# Side-chain requirements of a minibinder against a *Streptomyces* tRNA-specific adenosine deaminase

A protein surface that mixes hydrocarbon, charge and exposed backbone poses a problem of chemical matching. Covering its nonpolar groups is favorable, but any polar group covered along with them loses water and needs a new partner. The site considered here, on the tRNA-specific adenosine deaminase of *Streptomyces*, presented such a mixture across its helices and loops.

The target had the sequence: MTGHPSALPQPWHLPFELAWEALRAGSRPVGAVLVDAGGRVVAAGRNRSEETTAPPGQLAGTAIAHAEVNALAQLPTGTRADDGHGLRLYTTLEPCLLCSGALIHSHVRHVVYAAADPMWRGVENVPGVGGLIAERWARREGPVGGPLAAFSRLLMDTWTMARAAAVPTAPGPGLLDAPTVHAAYAALLPHL

The starting minibinder, of 64 residues, had the sequence: MAEVTPEEVRAIKKAALEIFKQSEDIPEKYKSAKTPEELPEKYQKFYRGVVRIYLIFFAKSKRR

Structure prediction before any mutation:
Amino acid sequence: MTGHPSALPQPWHLPFELAWEALRAGSRPVGAVLVDAGGRVVAAGRNRSEETTAPPGQLAGTAIAHAEVNALAQLPTGTRADDGHGLRLYTTLEPCLLCSGALIHSHVRHVVYAAADPMWRGVENVPGVGGLIAERWARREGPVGGPLAAFSRLLMDTWTMARAAAVPTAPGPGLLDAPTVHAAYAALLPHL
Amino acid sequence: MAEVTPEEVRAIKKAALEIFKQSEDIPEKYKSAKTPEELPEKYQKFYRGVVRIYLIFFAKSKRR
């Protein structure tokens, strides 16, 4: 009997499976799940921004079709996380400003993310404005780091390379340079 | 066709090593490594973790 696992440890397998599905569908490879206090997944979503269809209650084909939004959009009006043991959002990539606002409105008070997103550096300072934003700001746990974070970044870089006719020679925040990306991913690109 | 080929495994390993070398939490002296064997065991474990994760999903995507 092999001891090699065929799945990631909970709760990370489903978010990364969703991220992989997004990559293959042409959308940004981000996946997210909402988990209750008992450890059950109560909603799941992925980025669908480059696709035309989505399950009922989710977005596709729009810049705001983010994984976190698609997971949170499934919560009925009036759902609340009422203590530190309530709903948690697990996402493969650090929530941007949009998704942080969605967390506020959804009353989901905890988010756990695998990889940092340098493009949104500074979002962690938003609750400094005070008021209801500060009061409802979700506790942010992350980056988890390690191989999960590395894989999340690799998925994002692969998506960028797969969509561009040429990968940029001057990398943006969190992107590998073009010669490195081409050399590192050459065998993978034809399968995406 | 259904299985990950040795060439694909080599490409995944190369990608995993390059991603590891760009990690913010490793010492600068390891960023020039050309093989995972040049690294202390804890960083080899990190590298093997990335490779394993990639293989889990890449192998699934090759099956119809």
């Amino acid at each position: 009997m092999t001891g090699h696992p065929s799945a990631l440890p909970q709760p990370w397998h489903l978010p990364f499976e969703l991220a992989w599905e997004a990559l293959r569908a042409g959308s940004r490879p981000v996946g997210a799940v909402l988990v209750d206090a008992g450890g059950r997944v109560v909603a799941a979503g992925r980025n669908r921004s480059e696709e035309t269809t989505a399950p009922p209650g989710q977005l596709a084909g729009t810049a705001i079709a983010h994984a976190e939004v698609n997971a949170l959009a499934q919560l009925p009006t009036g759902t609340r996380a009422d203590d530190g043991h309530g709903l948690r959002l697990y996402t493969t990539l650090e929530p941007c400003l949009l998704c942080s606002g969605a967390l506020i409105h959804s009353h989901v008070r905890h988010v756990v993310y695998a990889a940092a997103d340098p493009m949104w550096r500074g979002v962690e300072n938003v609750p400094g404005v005070g008021g209801l934003i500060a009061e409802r700001w979700a506790r942010r746990e992350g980056p988890v780091g390690g191989p999960l974070a590395a894989f999340s970044r690799l998925l994002m870089d692969t998506w960028t390379m797969a969509r561009a006719a040429a990968v940029p020679t001057a990398p943006g925040p969190g992107l590998l340079d073009a010669p490195t990306v081409h050399a590192a991913y050459a065998a993978l690109l034809p399968h995406l | 066709m259904a299985e990950v080929t040795p060439e694909e495994v080599r490409a995944i390993k190369k990608a995993a090593l390059e991603i590891f070398k760009q990690s913010e939490d490793i010492p600068e002296k390891y960023k020039s490594a050309k093989t995972p064997e040049e690294l202390p065991e804890k960083y080899q474990k990190f590298y093997r973790g990335v490779v394993r994760i990639y293989l889990i999903f890449f192998a699934k995507s090759k099956r119809r």

All structures were modeled, and every effect on binding is a prediction rather than a measurement. Each design was made from, and compared with, the baseline, meaning the best design up to that point. Mutations always refer to the binder.

## The helical face and the adjoining loops

The first design examined I12F, in helix 1, and predicted binding to the target was diminished. The binder's Ile12 had made no stable contact with the target, and with phenylalanine the complex could not be modeled reliably. The larger ring may have disturbed the binder's own packing, although the contacts offered no explanation. Isoleucine was retained.

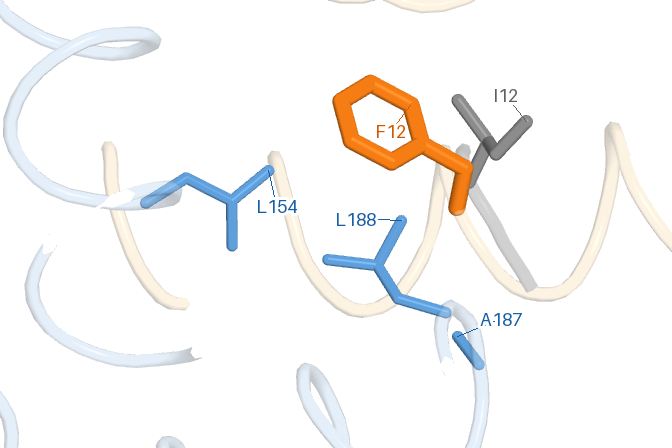
The I12F mutation near target Leu154, Ala187 and Leu188, with the old side chain in gray, the new one in orange and target residues in blue. The close-ups each come from a single predicted structure, whose polar contacts are dashed; the description keeps to bonds found in a majority of the models.

The likely effect of G49E, in helix 2, was that binding became neither stronger nor weaker. Glycine had only grazed target Pro147, whereas glutamate rested against it. Elsewhere, binder Arg52 gained a hydrogen bond to the backbone of target Pro5, and binder Ile53 lost contact with target Leu148. These changes may have offset one another, and the mutation was not carried forward.

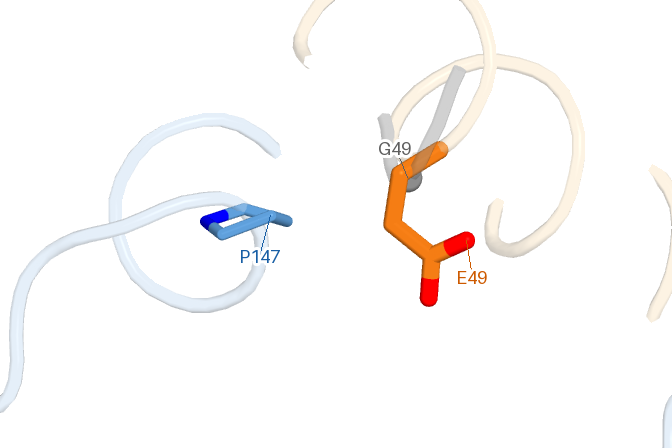
The G49E mutation beside target Pro147.

Together, D25E in a loop and V50L in helix 2 were expected to raise affinity for the target. Binder Asp25 had lacked a steady partner, but Glu25 lay against target Gly145 and hydrogen-bonded to the backbone of Gly146. Binder Val50 had touched target Pro147, while Leu50 met Ala150 and Phe151. Binder Ser61 lost contact with target Trp20. Each mutation added a carbon while preserving chemical character, suggesting that extra reach helped, although neither was tested alone. Both entered the baseline.

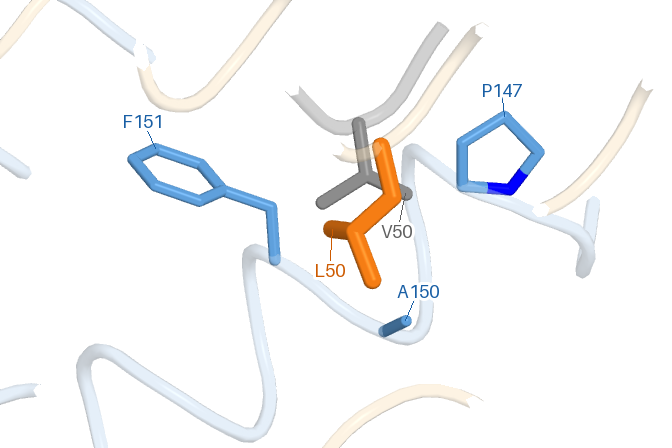
The V50L mutation with target Pro147, Ala150 and Phe151.

The next change was F58K, in helix 2, and the binder's modeled hold on the target became tighter. Phenylalanine had leaned on target Ala187 and His191. Lysine instead hydrogen-bonded to the backbone of target Ala187 and Leu188 and packed against the latter. Carbonyls at the end of a helix often lack partners, which probably suited an amine on a flexible chain. Binder Lys60 also gained packing against target Glu17 and Trp20, and binder Ser61 a hydrogen bond to the backbone of target Leu188. The mutation was kept.

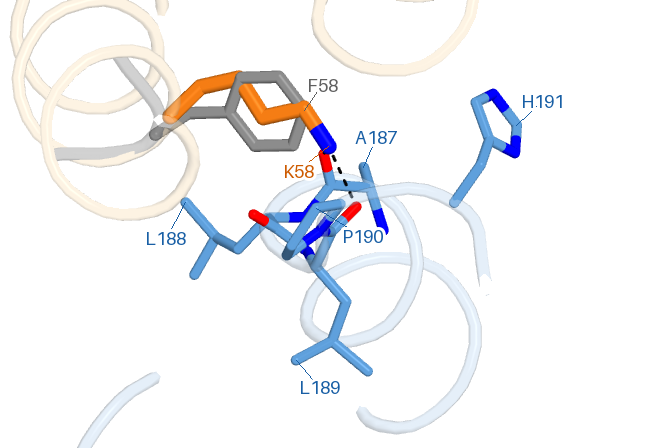
The F58K mutation alongside the target segment from Ala187 to His191.

The design combining F46Q and F57L, both in helix 2, was assessed next, and its predicted binding was far weaker than that of the baseline. Binder Phe46 had covered target Gly146, Pro147 and Ala150, while binder Phe57 had sat among target Phe16, Glu17, Trp20 and Phe151. No dependable arrangement of the complex emerged. Loss of aromatic packing was a plausible cause, but this design could not apportion it between the mutations. Both were discarded.

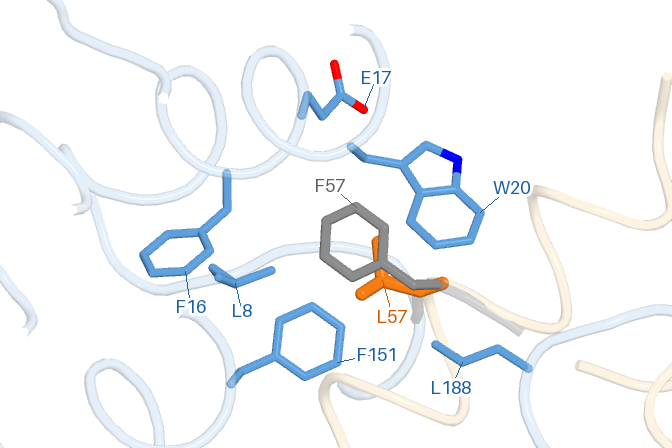
The F57L mutation, laid onto the baseline pose, among target Phe16, Glu17, Trp20 and Phe151.

After R64E, at the C-terminus, the binder showed a computed gain in affinity over the baseline. Arginine had made no lasting contact, whereas glutamate formed a salt bridge with target Arg24 and a hydrogen bond with target Trp20. Reversing the charge probably turned repulsion into attraction, outweighing the loss of the hydrogen bond from binder Lys58 to the backbone of target Leu188. This design became the baseline.

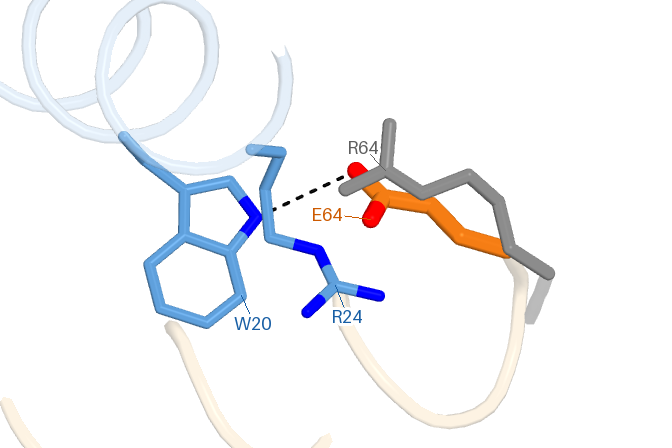
The R64E mutation with target Trp20 and Arg24.

## The rim and the aromatic patch

When E8T was examined, near the start of helix 1, predicted binding was greatly diminished. Glutamate had rested on Leu192, the target's last residue, while threonine only brushed target Ala187 and His191. Its shorter reach and lower helical propensity may both have mattered, though so modest a change in contacts hardly explained the size of the loss. The baseline kept Glu8.

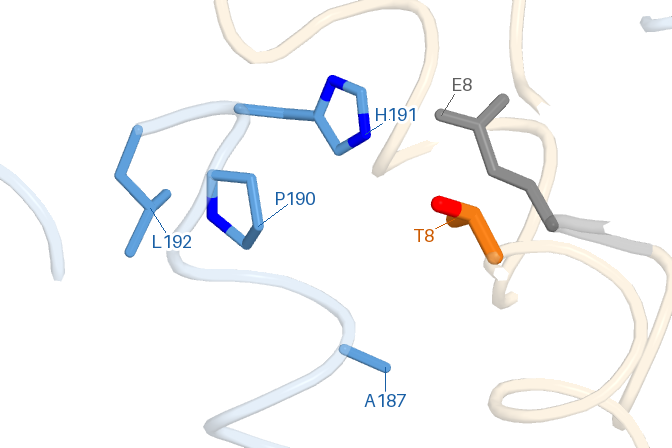
The E8T mutation near target Ala187, Pro190, His191 and Leu192.

The predicted effect of F57I was that binding became much weaker. The phenylalanine ring in helix 2 had lain against target Phe16, Glu17, Trp20 and Phe151, and with isoleucine the binder could not be placed with confidence. Hydrophobicity alone was apparently insufficient, perhaps because a branched aliphatic group cannot reproduce the flat face that suits aromatic neighbors. The mutation was rejected.

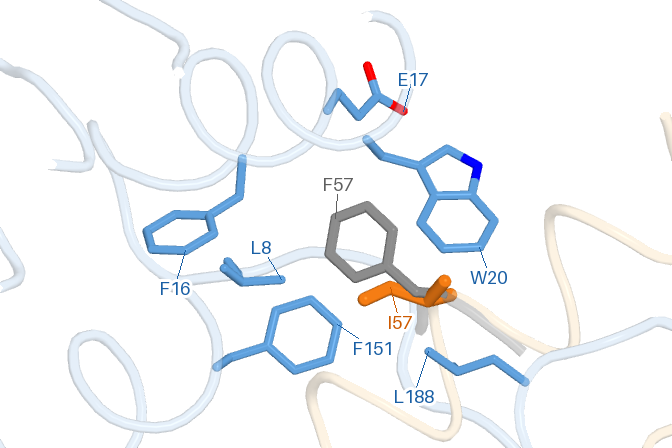
The F57I mutation, superimposed on the baseline pose, with target Phe16, Trp20 and Phe151.

R52Q, also in helix 2, was expected to lower affinity for the target sharply. Arginine had packed against target Pro5, and the glutamine design yielded no trustworthy model of the complex. The long side chain or its charge may have mattered near the target's N-terminal loop, but that contact alone did not account for so large an effect. Arginine stayed in the baseline.

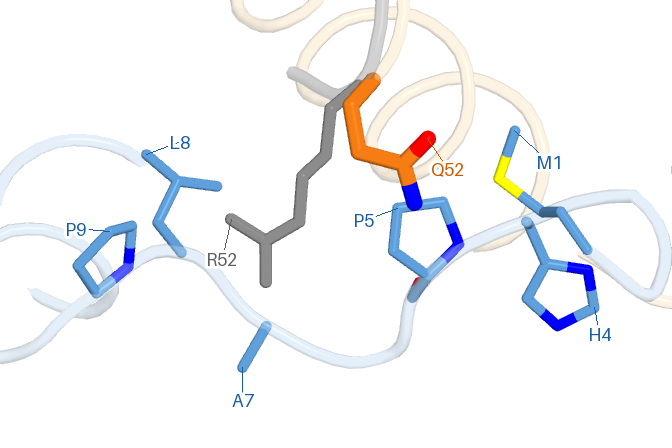
The R52Q mutation, laid onto the baseline pose, near target His4, Pro5, Ala7 and Leu8.

With the change Y54M, in helix 2, the binder's computed hold on the target grew tighter. Tyrosine had contacted target Leu154, Ala184 and Leu188 and hydrogen-bonded to the Ala184 backbone. Methionine gave up that bond and settled against target Phe151 and Leu188, while binder Ser61 lost a contact with target Trp20 that had reappeared in the baseline. A flexible thioether may have fitted this nonpolar space more comfortably than a rigid phenol. The mutation was carried forward.

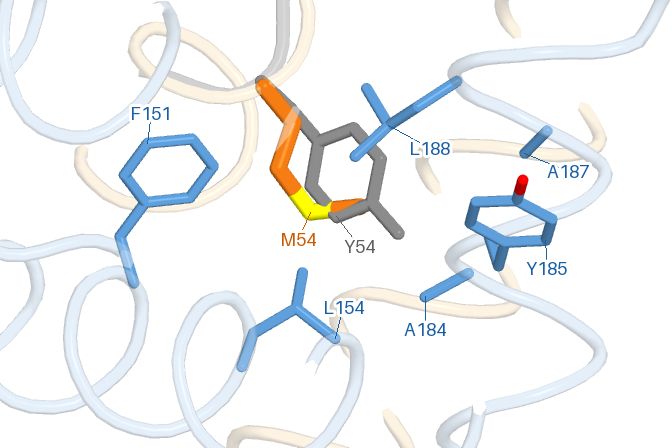
The Y54M mutation among target Phe151, Leu154, Ala184 and Leu188.

## The nonpolar center

The L50K design was then assessed, and its modeled binding was far weaker than that of the baseline. From helix 2, leucine had by now covered target Pro147, Ala150 and Phe151; with lysine, the binder's position became uncertain. Valine and leucine had both been accommodated here, so the likely difficulty was burying a charge against residues unable to compensate it. Leucine was retained.

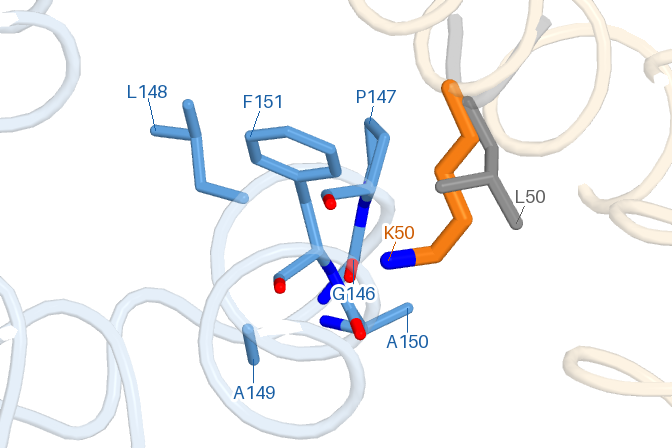
The L50K mutation, overlaid on the baseline pose, with target Pro147, Ala150 and Phe151.

After I53F, one turn further along helix 2, the binder showed a predicted loss in affinity relative to the baseline. Phenylalanine preserved the contacts of isoleucine with target Leu8, Pro147, Leu148 and Phe151, and also reached target Pro9. The contacts therefore did not explain the loss, although the ring may have crowded a space that was already well filled. The baseline was unchanged.

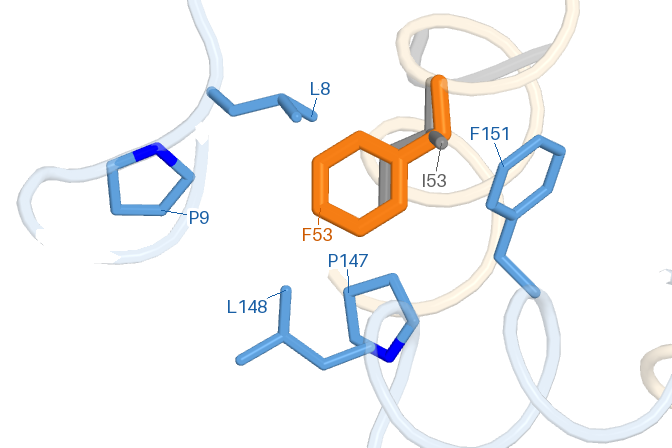
The I53F mutation with target Leu8, Pro9, Pro147, Leu148 and Phe151.

The next design examined I19W, in helix 1, and computed binding was severely diminished. Isoleucine had nestled against target Leu154 and Leu176, whereas tryptophan left the complex without a reliable geometry. The indole was probably too bulky for the space beside those leucines, and the mutation was dropped.

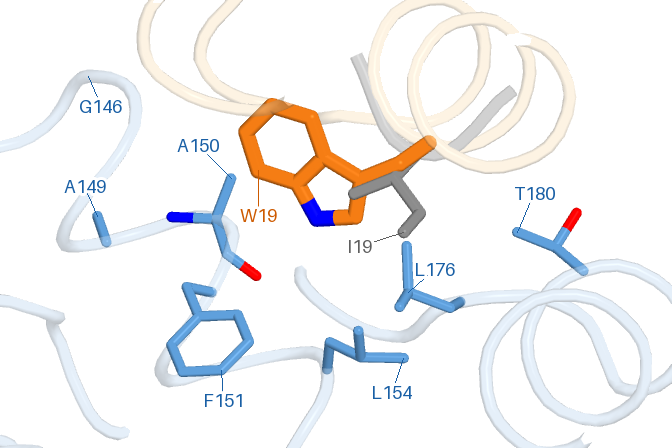
The I19W mutation, laid onto the baseline pose, near target Ala150, Leu154, Leu176 and Thr180.

The expected effect of F57T was that binding became far weaker. In place of the ring's packing against target Phe16, Glu17, Trp20 and Phe151, no convincing bound arrangement was found. Threonine, being small and polar, presumably left this patch poorly covered. Taken with the isoleucine design, and less directly the paired leucine mutation, the result suggested a need for the size and shape of phenylalanine, which was kept.

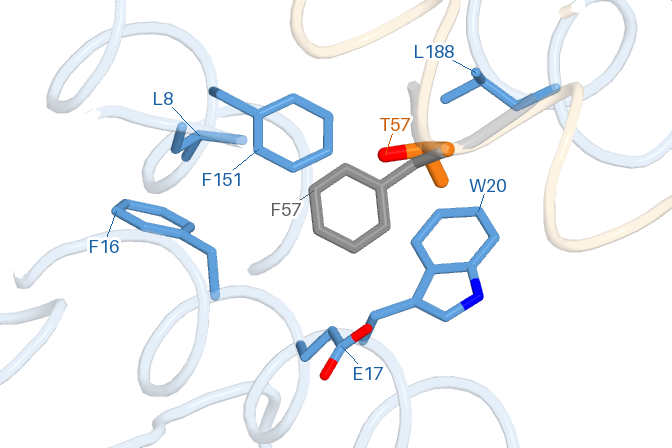
The F57T mutation, superimposed on the baseline pose, among target Phe16, Glu17, Trp20 and Phe151.

## The exposed flanks

A11K in helix 1 and P36V in a loop were together expected to leave affinity for the target essentially intact. Lysine, like alanine before it, only skimmed target Ala187, and neither proline nor valine at binder position 36 engaged the target steadily. Both positions seemed peripheral to binding, and neither mutation was adopted.

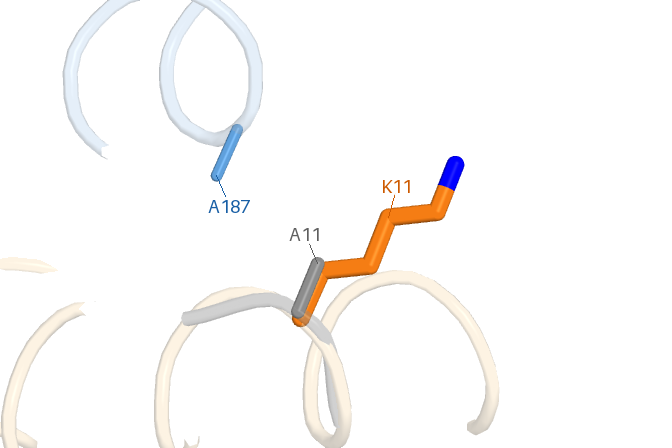
The A11K mutation beside target Ala187.

The change K60Y, late in helix 2, made the binder's predicted hold on the target much looser. Lysine had lain along target Glu17 and Trp20 while forming a salt bridge with Glu17. The tyrosine design could not be positioned with any certainty. A neutral, rigid ring could not supply the ion pair and may also have fitted poorly, so lysine was retained.

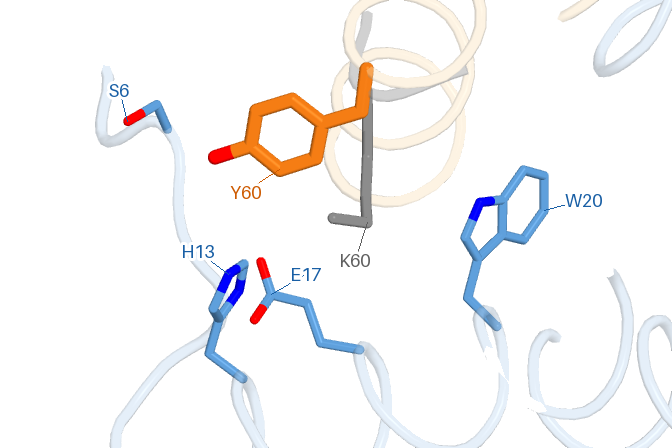
The K60Y mutation, overlaid on the baseline pose, with target His13, Glu17 and Trp20.

## The interface as a whole

The best design overall carried D25E, V50L, Y54M, F58K and R64E. It was predicted to bind far better than the starting design, and its interface was modeled with confidence.

Its sequence was: MAEVTPEEVRAIKKAALEIFKQSEEIPEKYKSAKTPEELPEKYQKFYRGLVRIMLIFKAKSKRE

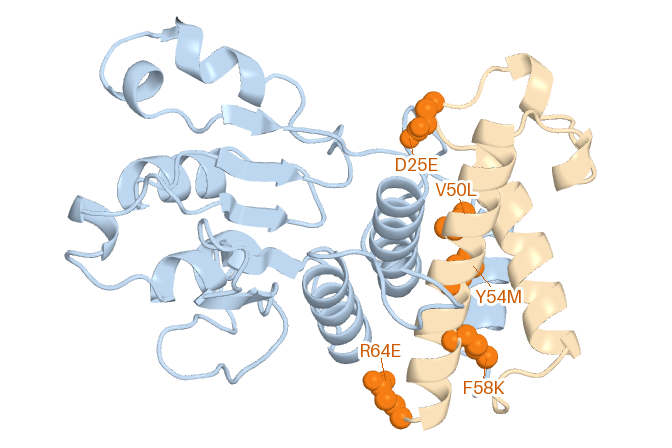
The final complex, with the target in pale blue, the binder in pale orange and side chains that differ from the start as orange spheres.

The predictions favored a closely fitted nonpolar face on helix 2. Binder Phe57 supplied a ring for target Phe16, Trp20 and Phe151, while binder Leu50, Ile53 and Met54 surrounded target Phe151 with medium-sized, nonaromatic side chains. Binder Phe46 covered the region around target Pro147, although its contribution was never isolated. From helix 1, Ile19 provided a compact partner for target Leu154 and Leu176.

Around this center, the predictions favored polar groups able to reach specific partners: binder Lys58 for the backbone of target Ala187, binder Lys60 for target Glu17, and binder Glu64 for target Arg24. Binder Glu25, favored jointly with Leu50, reached the backbone of target Gly146. The binder's Glu8 and Arg52 were also worth preserving, for less evident reasons. The changes to avoid were smaller nonaromatic residues at binder position 57, a buried charge at 50, and aromatic bulk at 12, 19, 53 or 60.